Interviewer: A phenylalanine ends the chain of our target, the bacterial phosphohistidine phosphatase SixA.

The target sequence is: MVVLVQHGKAKSEEEDPERGLKDEGFYETEKVARFLQNILKPSKIFCSMKKRAVQTAEVIAKILGGEIEKLDYINPLDDPKKVLPLCDESQEKVFVIVGHLPHLANLLKELTGSDCVSLKYSSFCALDKIEGKWKILWFITPDIINSSDFHSKFKKNF

The starting nanobody is: QVQLVESGGGLVQAGGSLRLSCAVSGRTVSRYNVGWFRQAPGKEREFVATIIPNSDFALYADSVKGRFTISRDTAKNMVFLQMNSLKIEDTALYYCAVLALLLSGGYFEVLSSDYWGQGTQVTVSS

Folding the sequences together gives this model.
């Protein structure tokens, strides 16, 4: 299983030259991670060297667990194909990949052949390989609320 | 090879109860969202319930909330639908499938569905 996470909302370069997370970016990441506490148990959390990705990974590790490993090949404009061997290595494990747009969107398209979801700050998109093909399991955005308050929304044929 | 097989359908009186079973191949129950859908004659197939992997977190269509309960047995690789307080409008062919979920803003959406079973008939009489 691979979980693609776009880093949380970050400060502008004028506010912080390293572009660390805004308070909102911390809170949104924490909210999704807490929602996932009984669902997701990462073995590894990979992130880019960018401060905003590292800070997002640290929030995830604090709440969900997992060992953080920084990668130098998942930056915003890097080749997503370089990540494919890492995704295949996950197998029965749970790998979280904290990265950036457009890289994560390109990686999602490489894995699934589709762009059926639009990644957002602090969103979590879980994928697994089913019969040799990567498929989306779930996609969770940071505007989620208590699970007891969810309502169905159906406009697609099944 | 992923395969899903429904069972436990039948004839039941209104206000009665019925338990459906979905037998799932391999590791699917522990890793995938398995959900229930239904189709009444002349109607489109509709979502009923789903359970998220490795949790007790369940989602229900508004029409079945408080009456239906989805659960799983990971050791048996099965998903169950307990249907209580059954109504005539619950009459349908019930399917299980593997599905992808969007969770956002106090609502959820089924993004895709796959590996459909053949279905089990539930008929609720007055």
């Amino acid at each position: 299983m691979v979980v693609l996470v776009q880093h949380g909302k970050a400060k502008s370069e004028e506010e912080d030259p390293e572009r660390g997370l805004k308070d909102e970016g911390f809170y949104e990441t924490e909210k999704v991670a807490r929602f996932l506490q009984n669902i997701l148990k990462p073995s590894k959390i990979f992130c880019s060297m960018k401060k905003r990705a590292v800070q997002t990974a640290e929030v995830i590790a604090k709440i969900l667990g997992g060992e953080i490993e920084k990668l130098d090949y998942i930056n915003p404009l890097d080749d997503p194909k370089k990540v494919l061997p890492l995704c295949d290595e996950s197998q029965e494990k749970v790998f979280v990949i904290v990265g950036h747009l457009p890289h994560l969107a390109n990686l999602l398209k490489e894995l699934t052949g589709s762009d059926c979801v639009s990644l957002k700050y602090s969103s979590f998109c879980a994928l697994d390989k089913i019969e040799g093909k990567w498929k989306i399991l779930w996609f969770i955005t940071p505007d989620i609320i208590n699970s007891s308050d969810f309502h169905s929304k159906f406009k697609k044929n099944f | 090879q992923v395969q899903l097989v429904e069972s436990g359908g039948g004839l039941v009186q209104a206000g009665g109860s019925l338990r459906l079973s979905c037998a799932v191949s391999g590791r699917t129950v522990s890793r995938y969202n398995v959900g229930w859908f239904r189709q009444a004659p002349g109607k489109e197939r509709e979502f009923v319930a789903t359970i998220i992997p490795n949790s007790d977190f369940a989602l229900y269509a508004d029409s079945v909330k408080g009456r239906f309960t989805i659960s799983r047995d990971t050791a048996k690789n099965m998903v169950f639908l307990q249907m209580n307080s059954l109504k005539i409008e619950d009459t349908a062919l019930y399917y299980c499938a593997v599905l992808a979920l969007l969770l956002s803003g106090g609502y959820f959406e089924v993004l895709s569905s796959d590996y459909w079973g053949q279905g089990t008939q539930v008929t609720v009489s007055s």

How does the binder meet that residue?

Designer: Target F158 lies against binder framework residues F37, R45, F47 and W116, plus V110 of the CDR3 loop. Numbering is sequential along each chain, not by an antibody scheme. All structures and binding effects here are computed, not measured.

Interviewer: What happens with Y32N in CDR1 and V110L in CDR3?

Designer: Predicted affinity is much lower. Binder L110 reaches target F154 as well as F158, but N32 only grazes target I130, where tyrosine rested. Losing that hydrophobic contact may be the cost, though neither substitution is isolated.

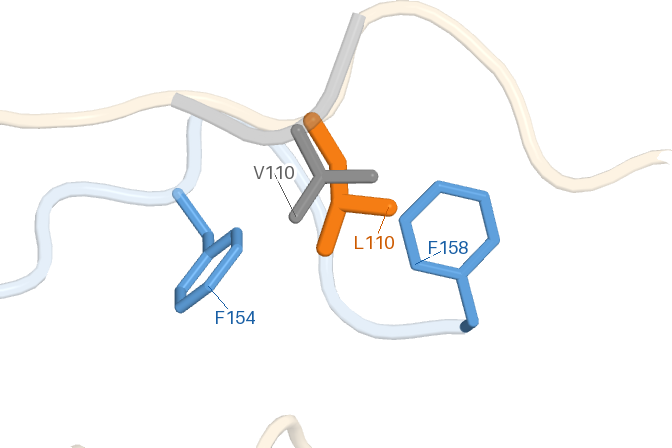
V110L near target F154 and F158, with the old side chain gray, the new one orange and target residues blue. These views use one predicted model apiece and draw its polar contacts as dashes; some don't hold up in repeat predictions, and the text doesn't count them.

Interviewer: And S55N, in CDR2?

Designer: It is expected to hurt. The asparagine keeps contact with target I39 and hydrogen-bonds to the backbone of N38, but binder I52 leaves I39. The new polar contact may not repay that lost packing.

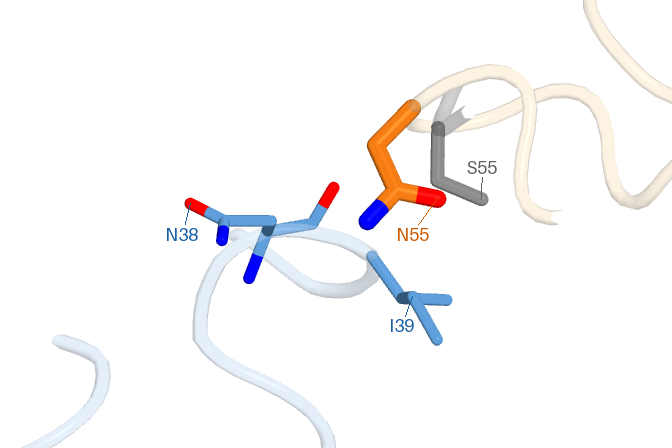
S55N beside target N38 and I39.

Interviewer: What about Y107G in CDR3?

Designer: The modelled interaction gets weaker. Tyrosine lies against target H151 and K153, and glycine has no side chain to replace it. Binder L103 also loses target F150, perhaps because the loop loosens.

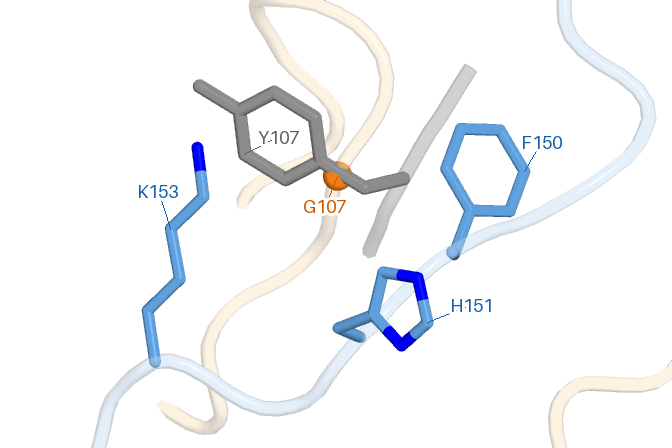
Y107G with target F150, H151 and K153.

Interviewer: Suppose CDR3 takes L103I, G105L, E109D and L111M.

Designer: That variant is a poorer predicted binder. Binder I103 keeps its backbone hydrogen bonds but loses target F35 and F150, suggesting that isoleucine's shape fits less well. Binder L105 leans on target D143, M111 reaches target C116 and F158, and the salt bridge at 109 moves from target K156 to K155. Any of these could contribute.

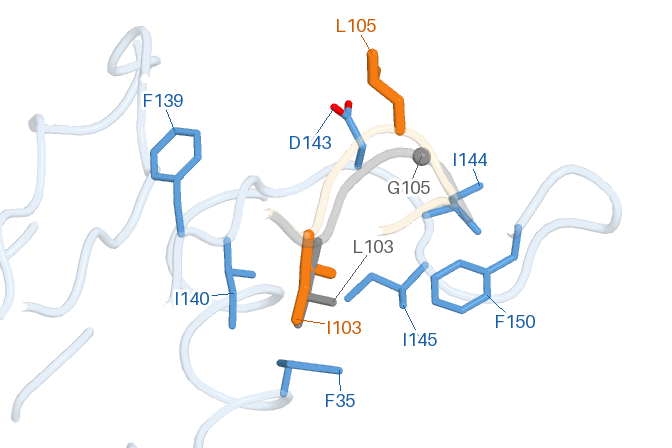
L103I and G105L among target F35, I140, D143 and F150.

Interviewer: How does A100K fare, also in CDR3?

Designer: It is computed to be strongly unfavorable, and the binder can no longer be placed reliably. Alanine sits against target I136, where a long, charged lysine probably lacks room.

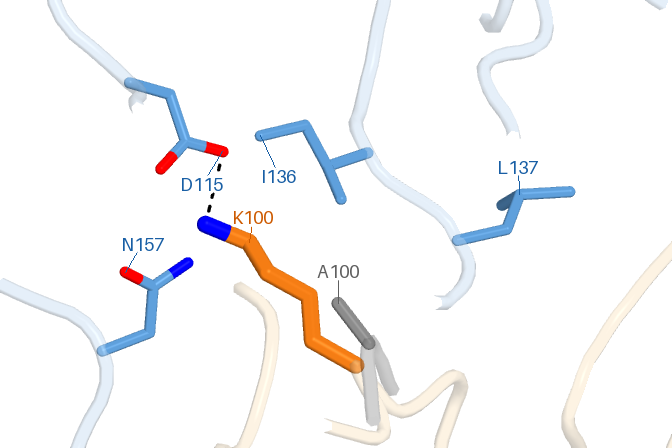
A100K near target I136 and L137.

Interviewer: And N54L in CDR2 with L103F in CDR3?

Designer: Predicted affinity is higher, so this replaces the start as the working design. Binder N54 hardly met the target, whereas leucine rests on target M1. Binder F103 retains leucine's contacts with target F35, I140 and F150, and a ring plausibly suits those aromatic neighbours. Either substitution could be responsible.

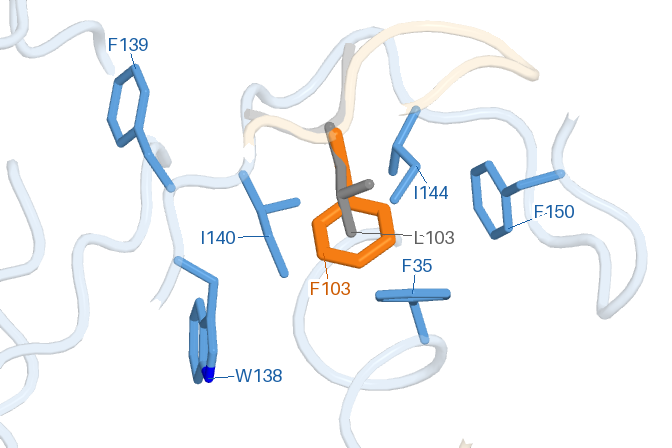
L103F among target F35, W138, I140 and F150.

Interviewer: What does Y107G do on this background?

Designer: It is computed to be unfavorable. Packing against target H151 and K153 disappears again, along with hydrogen bonds from binder D62 to target H151 and binder S104 to target D143.

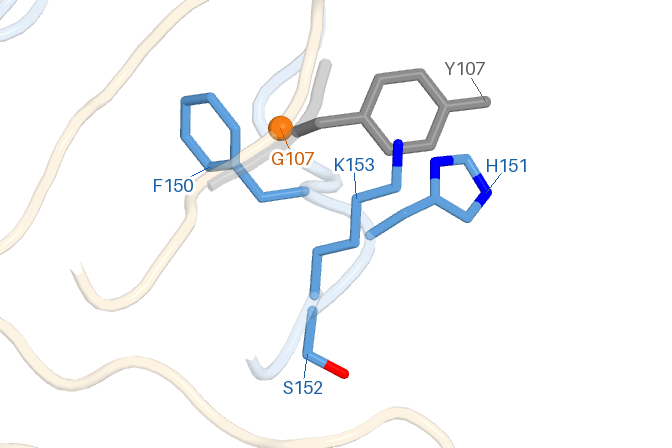
Y107G alongside target F150 through K153.

Interviewer: Take R31N, F57Y, L101F and V110I, spanning all three loops.

Designer: The modelled interaction gets much weaker, with no dependable arrangement of the complex. In the working design, binder R31 forms salt bridges with target E92 and D128, which neutral asparagine cannot make. The others alter residues touching target F35, I39, L137, F139 and F158, so the cause is unresolved.

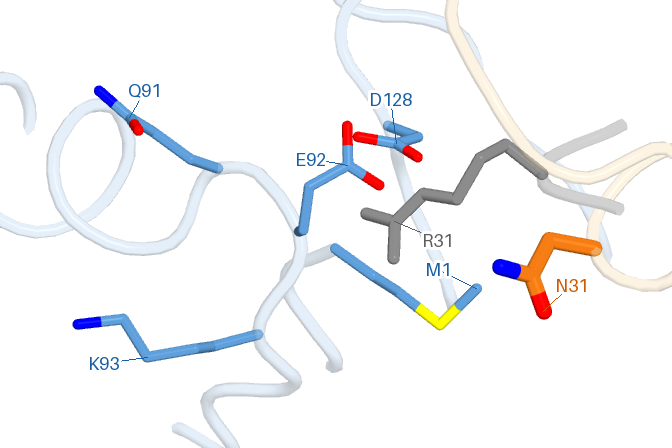
R31N near target Q91, E92 and D128.

Interviewer: What of L101K and L102D in CDR3?

Designer: They are expected to hurt badly, and no trustworthy pose emerges. Binder L101 pairs its backbone with target L137 and F139, while L102 covers the F139 ring. Charges are probably costly to bury along this hydrophobic strand.

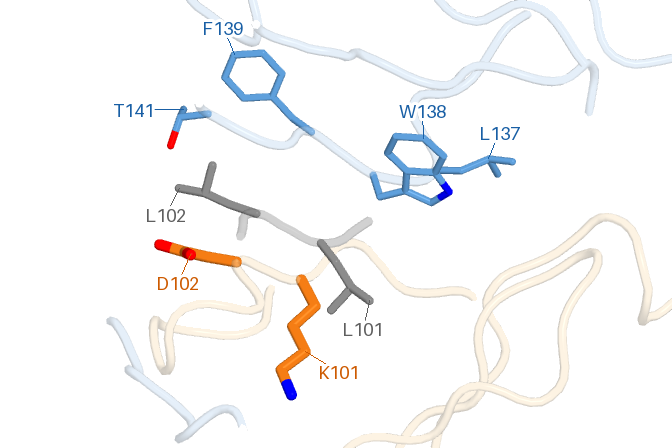
L101K and L102D laid onto the earlier design's pose, with target L137, W138, F139 and T141.

Interviewer: And Y32L alone, in CDR1?

Designer: This is a better predicted binder, and it becomes the working design. Leucine keeps the contact with target I130, and binder R27 now settles against I130 too. A compact aliphatic side chain seems to match that isoleucine better than tyrosine does.

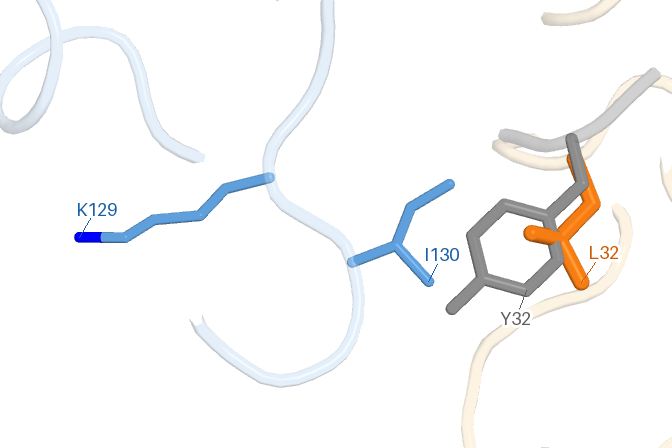
Y32L beside target K129 and I130.

Interviewer: How about R27E in CDR1, with L99K, L102I and L111D in CDR3?

Designer: Predicted affinity is lower. Binder E27 gives up the salt bridge to target D128 and bonds to the backbone of E131 instead. Binder K99 reaches target F158, and I102 stays on target F139. However, the whole nanobody shifts and its F103 leaves target F35, so the charge reversal cannot be singled out.

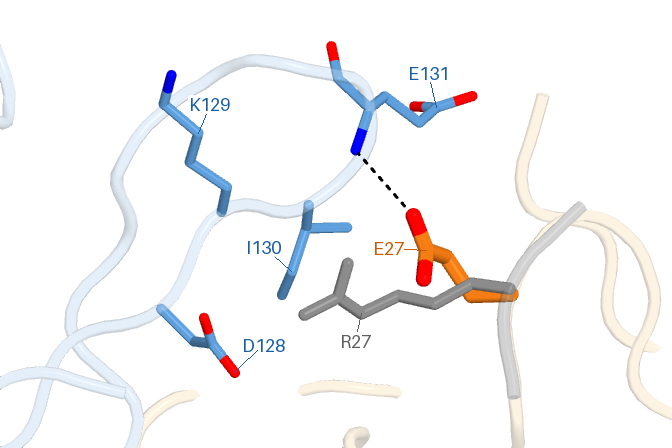
R27E with target D128 through E131.

Interviewer: What comes of T28S, P53A, L99V and Y107G together?

Designer: The combination is computed to be favorable, and all four enter the working design. Binder position 28 has no stable contact either way, V99 remains marginal, A53 draws back from target L137, and G107 from target K153. Meanwhile, binder I52 regains target I39, and binder Y115 hydrogen-bonds to target K135. Those indirect gains may matter. Since Y107G alone was unfavorable twice, its effect may depend on context or simply be outweighed.

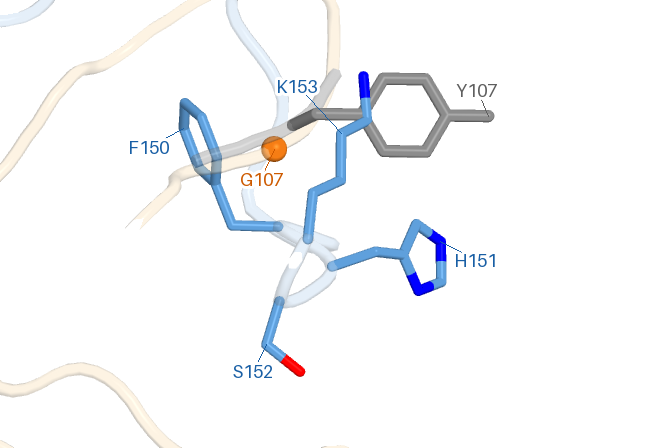
Y107G near target F150, H151, S152 and K153.

Interviewer: And R27H, I52M, F57P and L101R?

Designer: That is a far poorer predicted binder, with no reliable placement. Binder I52 and F57 had covered target I39, and R27 had paired with target D128. Proline may distort CDR2, and R101 again brings charge to the hydrophobic strand, but their effects cannot be separated.

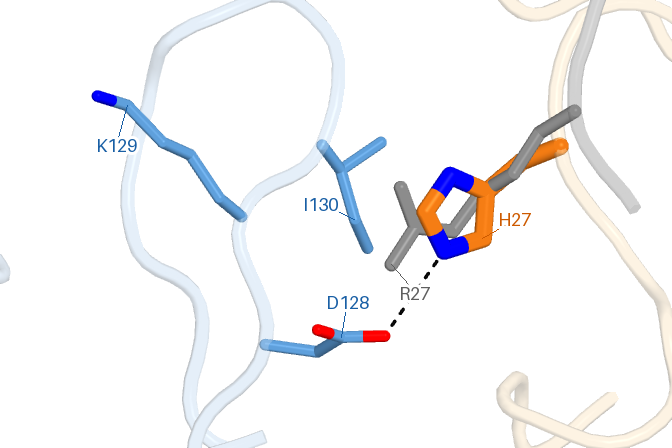
R27H beside target D128, K129 and I130.

Interviewer: Consider L32M, A53S, S55N and F103W.

Designer: Predicted affinity falls sharply. The nanobody repositions, and its W103 reaches target I144 and F150 while losing F35 and W138. Binder M32 leaves target I130, S53 has no lasting contact, and N55 stays on target I39. Tryptophan may be too bulky, although S55N was already unfavorable alone.

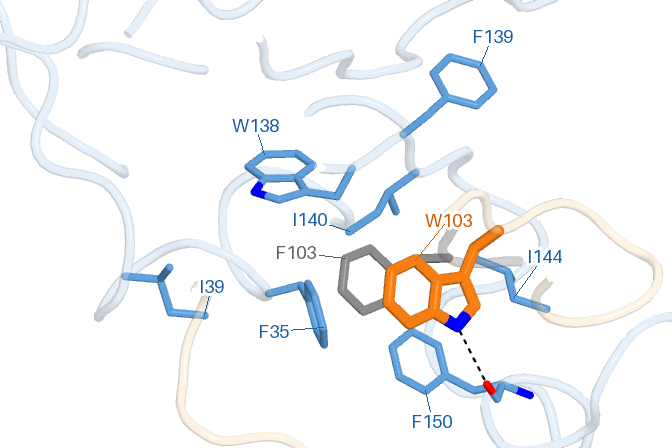
F103W among target F35, W138, I140, I144 and F150.

Interviewer: What do I52A and L54I do in CDR2?

Designer: They are computed to be highly unfavorable. Binder I54 still touches target M1, but alanine at 52 no longer reaches target I39. That lost hydrophobic cover is a plausible cause, though hydrogen bonds to target I145, F150 and H151 also vanish.

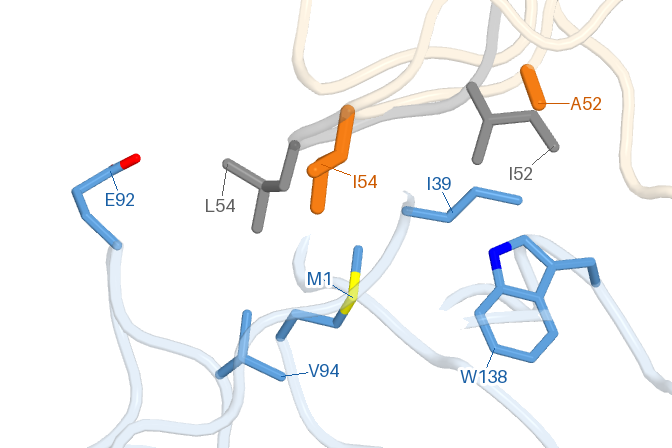
L54I and I52A with target M1, I39, V94 and W138.

Interviewer: And R27I in CDR1 with F57H in CDR2?

Designer: Predicted affinity is essentially unchanged, and the working design stays. Binder I27 keeps contact with target I130 without the salt bridge to D128, while H57 lies against target N38 and I39 as phenylalanine did. That salt bridge seems dispensable, unless the substitutions offset each other.

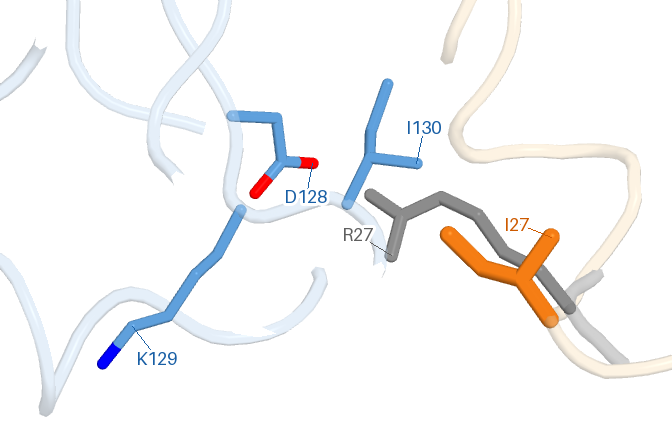
R27I near target D128, K129 and I130.

Interviewer: Which design is best overall?

Designer: The one carrying T28S, Y32L, P53A, N54L, L99V, L103F and Y107G. It is a far better predicted binder than the start, with a confidently modelled interface.

Its sequence is: QVQLVESGGGLVQAGGSLRLSCAVSGRSVSRLNVGWFRQAPGKEREFVATIIALSDFALYADSVKGRFTISRDTAKNMVFLQMNSLKIEDTALYYCAVVALLFSGGGFEVLSSDYWGQGTQVTVSS

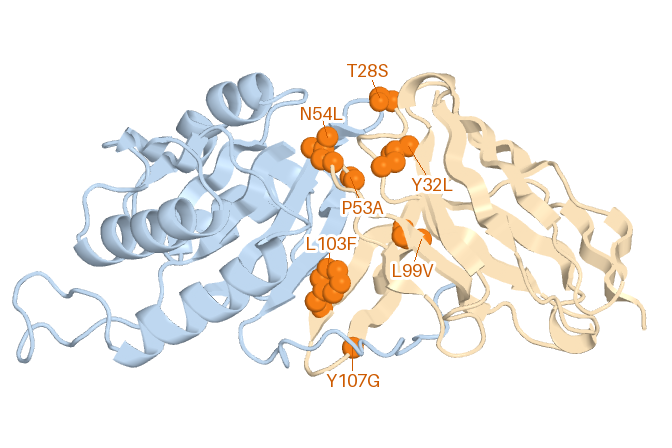
The final complex, with the target pale blue, the binder pale orange and side chains that differ from the start as orange spheres.

Interviewer: So what does this target want from a binder?

Designer: The predictions favor a CDR3 whose backbone pairs with target L137 and F139, with a small residue at binder position 100 and leucines at 101 and 102. They favor binder F103 against target F35, W138 and I140. The best design also keeps binder F108 along target F150 to K153, and F37, R45, V110 and W116 around target F158.

In the other loops, they favor leucine at 32 against target I130, and hydrophobic side chains at 52 and 54 for target I39 and M1. Charged binder residues are retained where they have partners, such as R31 with target D128 and D114 with target K135.

They argue against lysine at binder position 100, asparagine at 55 and glycine at 107 on its own. Less certainly, because these came with other substitutions, they discourage charges at 101 and 102, alanine at 52, and isoleucine or tryptophan at 103.